# Fitting a helical minibinder to an SbtR-like domain

How can a small protein cover an oily patch of helices while also satisfying the charges at its rim? That was the problem posed by the SbtR-like C-terminal domain-containing transcriptional regulator of Nonomuraea solani, where phenylalanine, leucine and valine lay close to exposed arginines. The structures and binding effects described here are a model's plausible estimates, not measurements.

Target sequence: MLGMLDELMGTATALLTADDPGVALRRFMTAGVEIFCRDRAFCEVVGRPSVQHPQVRDAIDRLCDVVETLTARAREQGAVRPELTGTDVVLLMSGIQHTAAPLLAAEPQAWRRYLELVFDGLTTRSGRVLPYPPPGRVPLTEPASR

Starting binder, 70 residues: SSDLRDELREIARDLFDAFAERIEEAEEKFEESDEGGEDAEEEYEDDLEDIYPEMAFPFSFLFMLFAALA

The binder met the site with two helices. Each step applied several swaps to the working design, the best so far, and was judged against it. Residues belong to the binder unless marked as the target's.

## The central hydrophobic patch

The first step was M55L+L65Q. M55 had rested on target V56, and L65 on target F28, L63, V66 and V67. Predicted affinity fell steeply, and the model could not place the binder reliably. Glutamine's amide probably lacked hydrogen-bond partners in so oily a spot, though M55L may have contributed.

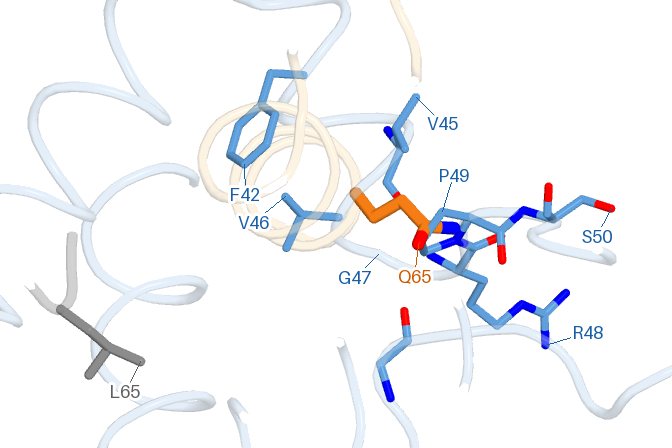
L65Q, laid onto the earlier design's pose near target F42, V45 and V46, with the old side chain gray, the new one orange and the target blue. Throughout, dashed lines are the polar contacts of just the one model drawn; the text goes by what most predictions agree on, which may be fewer bonds.

Next came I11V+A18E+L65V+A70V. Besides the L65 contacts, this involved I11 on target A59, R62 and L63, A18 on target Q55, and A70's backbone hydrogen bond to target R27. Predicted binding was weaker. V11 kept its neighbors and E18 shifted to target V56, but V65 reached only target F28 and V66, suggesting an underfilled patch. The A70 hydrogen bond and D3's salt bridge to target R73 also disappeared.

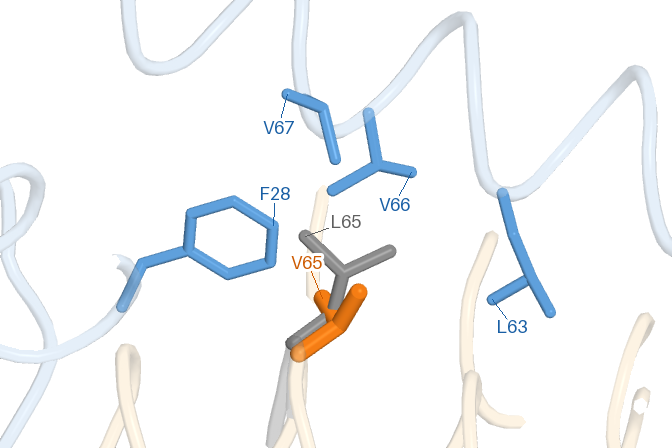
L65V beside target F28, L63, V66 and V67.

E7H+L15A+L65E altered E7's salt bridge to target R62, L15's contact with target A59, and the central leucine again. The variant came out far behind in the prediction, with no dependable pose. Burying a carboxylate at position 65 was probably costly, as losing an ion pair may have been.

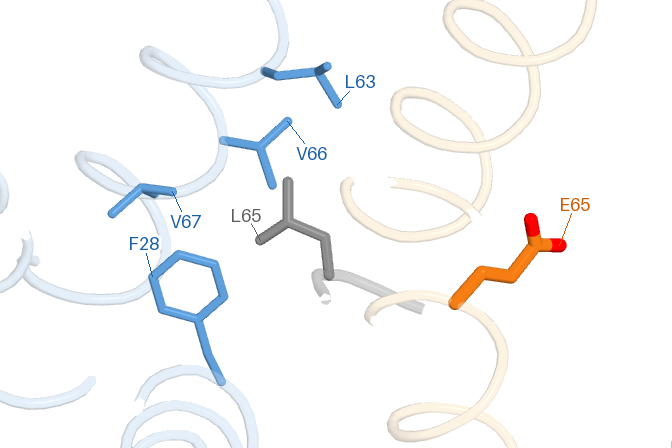
L65E, laid onto the earlier design's pose, among target F28, L63, V66 and V67.

## The aromatic pair and the neighboring loop

In E7D+F57N+F61H, the partner of target R62 changed along with two rings. F57 had touched target V46, P49, I60 and L140, while F61 lay against target F28, L63, C64, V67 and L140. The predicted effect was strongly negative, and no convincing complex emerged. Smaller, polar side chains were presumably poor covers for this nonpolar surface.

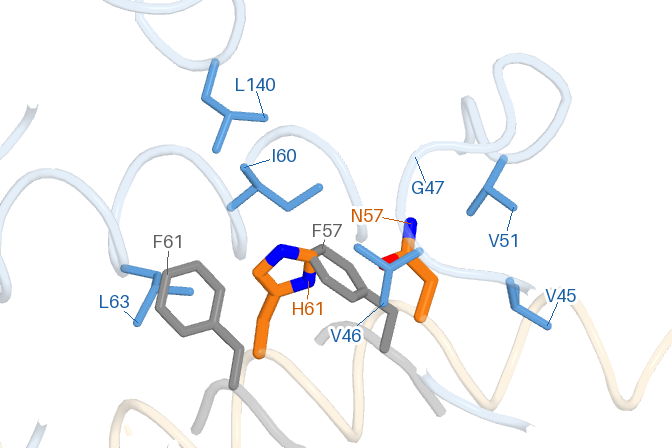
F61H and F57N near target V45, V46, I60, L63 and L140.

The following step was P53A+E54D. P53 had no steady contact, whereas E54 leaned on target V51 and hydrogen-bonded to the backbone of target Q52 and H53. Predicted affinity rose, and this became the working design. D54 only grazed target V51 and V56, F57 left target P49, and F63 lost its contact with target I35, so the contacts did not explain the gain. Alanine may have suited the helix better than proline, which lacks a backbone NH.

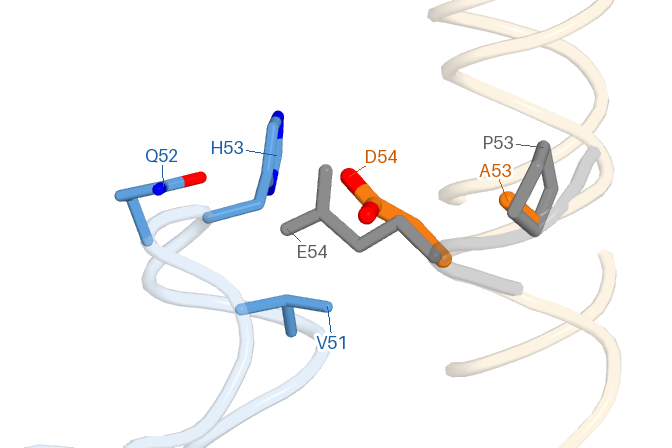
E54D and P53A beside target V51, Q52 and H53.

L4N+F61W+L69V+A70N reached both ends of the chain. L4 had packed against target T69 and R73, and F61 against target F28, L63, C64 and V67; L69 brushed target A24 and L70, and A70 now had no steady partner. This was expected to be a much weaker binder, and its placement was uncertain. Tryptophan may have fitted phenylalanine's space poorly, while asparagine gave up hydrophobic packing at position 4.

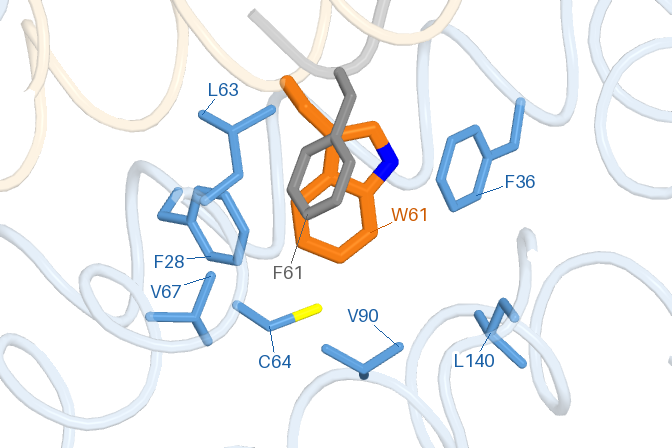
F61W among target F28, F36, L63, C64 and V67.

In R13K+F63Y+L65M+L69I, R13 and F63 started without steady contacts, L69 with glancing ones, and L65 in the central patch. Predicted binding was much weaker. Y63 reached target L8 and I35, I69 skimmed target L16, T17 and A18, and F66 met target A12. M65 kept target F28, V66 and V67 but lost target L63. Flexible methionine may have fitted less snugly than leucine, but the contacts hardly accounted for so large a drop.

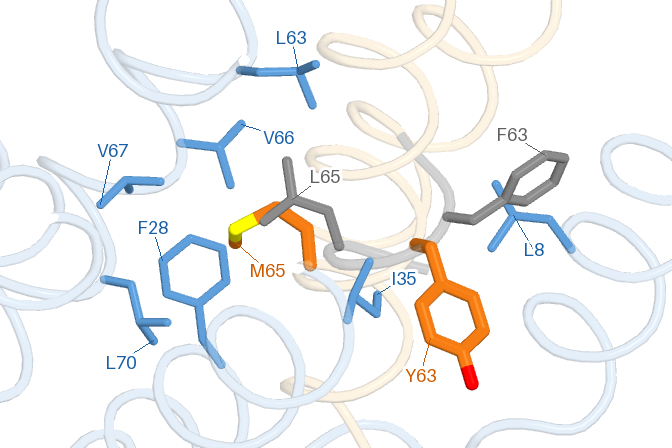
L65M and F63Y with target L8, F28, I35, L63, V66 and V67.

D54E+L65A changed the aspartate skirting target V51 and V56, together with the leucine in the central patch. Predicted affinity fell sharply. E54 recovered its contact with target V51 and its backbone hydrogen bonds, but A65 scarcely reached target F28 and V66. A gap left by alanine was the likeliest cause, and the restored bonds did not offset the loss.

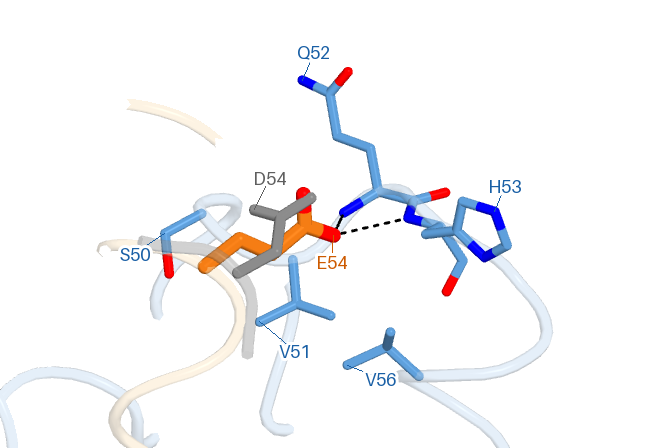
D54E beside target S50, V51, Q52, H53 and V56.

Then came S1Y+D54H+F57E+F61M. S1 had hydrogen-bonded to target D19, D54 lay lightly by the target's loop, F57 covered target V45, V46, I60 and L140, and F61 remained by target F28 and L63. The predicted effect was heavily negative, with no reliable pose. Losing both rings and putting a charge among nonpolar residues offered a plausible reason.

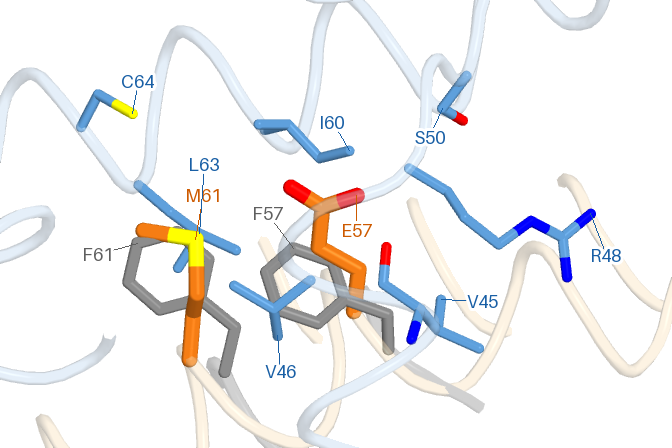
F57E and F61M near target V45, V46, I60, L63 and C64.

## The edges of the site

A18S+E21N+F66W+A68I involved A18 against target Q55, E21 just brushing that residue, F66 without a steady partner, and A68 against target R27 and F28. It finished far behind in the prediction and could not be positioned with confidence. Branched isoleucine may have crowded a close approach that alanine allowed, although the bulkier W66 was also a suspect.

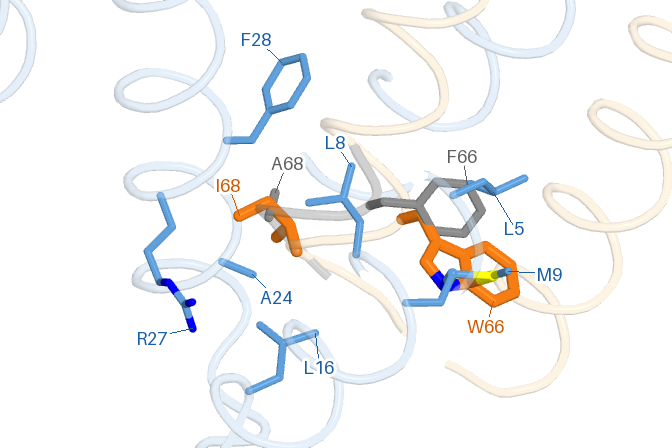
A68I and F66W near target L5, L8, A24, R27 and F28.

L4D+A70E introduced acids at L4, which lay on target T69 and R73, and at A70, which had no lasting contact. Predicted binding weakened greatly, and the pose was unresolved. As with asparagine earlier, a short polar group at position 4 probably could not replace leucine's packing, even beside an arginine. A70E may have shared the blame.

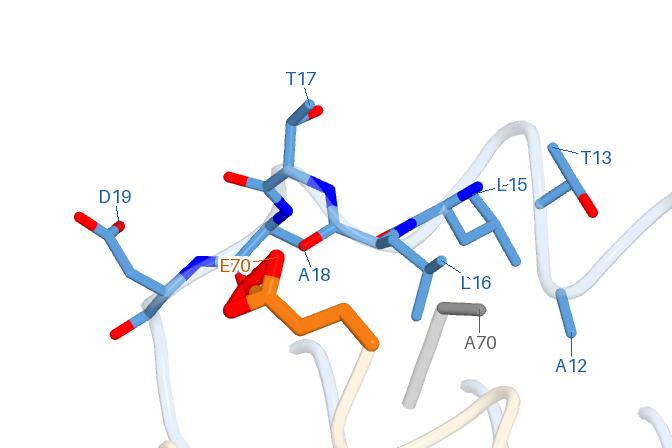
A70E near target A12, L15, L16 and D19.

The next step combined D17S+R22M+G37D+M64A. D17 and G37 had no steady contacts, R22 rested on target H53, and M64 on target F28, G32 and I35. This one came out ahead in the prediction and was carried forward. M22 stayed on target H53, while A64 sat against target F28 and A31. F57 and S60 gained target F36, with S60 leaving target F42, and A68 gained target A24. The smaller residue at 64 perhaps let the helix settle differently, though no swap was tested alone.

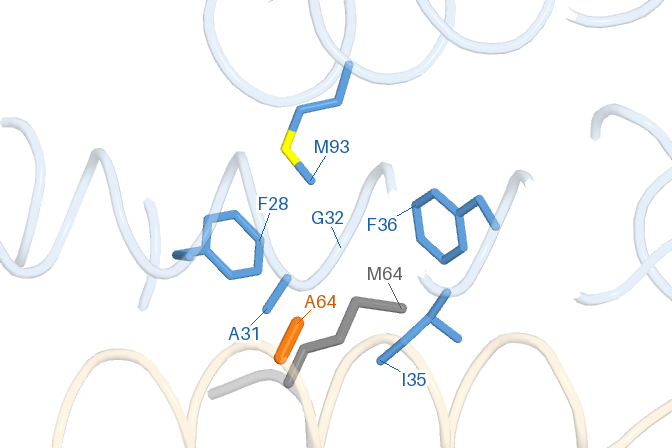
M64A with target F28, A31, G32, I35 and F36.

## The surface around target R62 and L63

E10H+L15F+M22F changed residues that brushed target R62, packed on target A59 and rested on target H53, respectively. Predicted affinity dropped a long way. H10 remained peripheral, F15 added target I60 and L63, and F22 added target V56. Meanwhile A18, F57 and P58 lost target Q55, I60 and V56, respectively. The new rings seemed to displace existing packing.

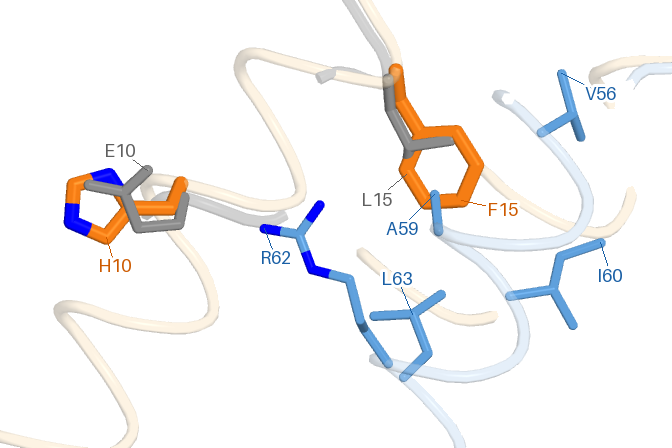
L15F and E10H beside target V56, A59, I60, R62 and L63.

With I11E+L62Y, the swaps fell on I11, which covered target A59, R62 and L63, and on L62, which also touched target L63. The result was expected to be a far weaker binder, and no trustworthy pose was found. Despite the nearby arginine, position 11 was probably too enclosed for a charge, and tyrosine may have fitted leucine's place badly.

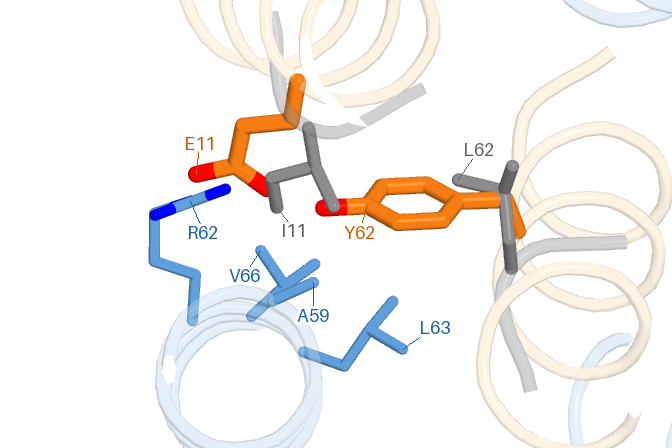
I11E and L62Y near target A59, R62, L63 and V66.

## The C-terminal turn and the outer contacts

In E27R+A56S+A67L, the binder's E27 had no steady contact, A56 packed on target F42, and A67 lightly touched target R27 and A31. Predicted binding was stronger, and the variant became the working design. L67 packed on target A31 and made a backbone hydrogen bond to target R27, while F63 regained target I35. S56 only grazed target A41, the binder's R27 found no steady partner, and A68 left target A24. Leucine plausibly secured the helix end, though the credit belonged to the set.

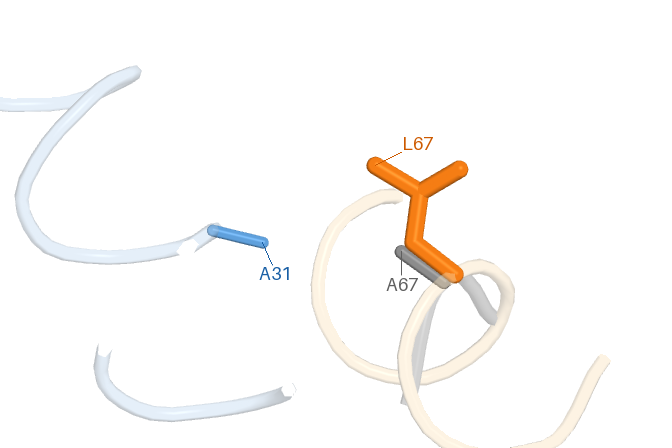
A67L beside target A31.

D3A+E32N+D34K+L62T involved D3's salt bridge to target R73, L62's packing on target L63, and two residues without steady contacts. The predicted effect was negative. A3 lost the bridge, N32 and K34 gained no partners, and although T62 still touched target L63, P58 lost target I60. The missing ion pair and a smaller, more polar residue at 62 were both plausible causes.

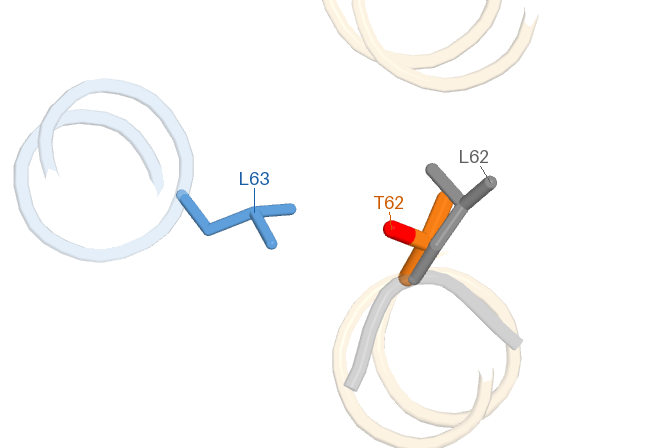
L62T beside target L63.

## The whole interface

The best design carried P53A+E54D, D17S+R22M+G37D+M64A and E27R+A56S+A67L. Its interface was modelled with confidence, and its predicted binding was far stronger than the starting binder's.

Final sequence: SSDLRDELREIARDLFSAFAEMIEEAREKFEESDEGDEDAEEEYEDDLEDIYADMSFPFSFLFALFLALA

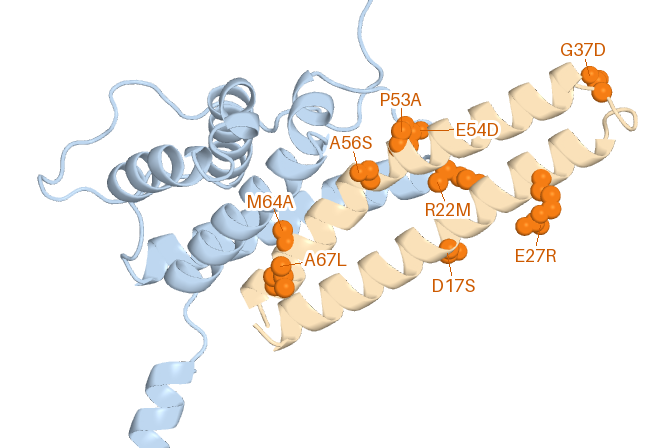
The final complex, with the target pale blue, the binder pale orange and side chains that differ from the start as orange spheres.

Because swaps came in groups, single-position preferences remained inferences. The predictions favored a hydrophobic center: leucine at 65 on target F28, L63, V66 and V67, phenylalanines at 57 and 61, and aliphatic support from L4, I11, L15 and L62. They also favored keeping acids at the rim, with D3 facing target R73, and E7 and D14 facing target R62. Near target R27, F28 and A31, the preferred combination was small alanines at 64 and 68 with leucine at 67.

What the predictions argued against was polar or charged side chains at hydrophobic positions, a smaller or more flexible residue at 65, and bulkier rings where the helices already packed closely.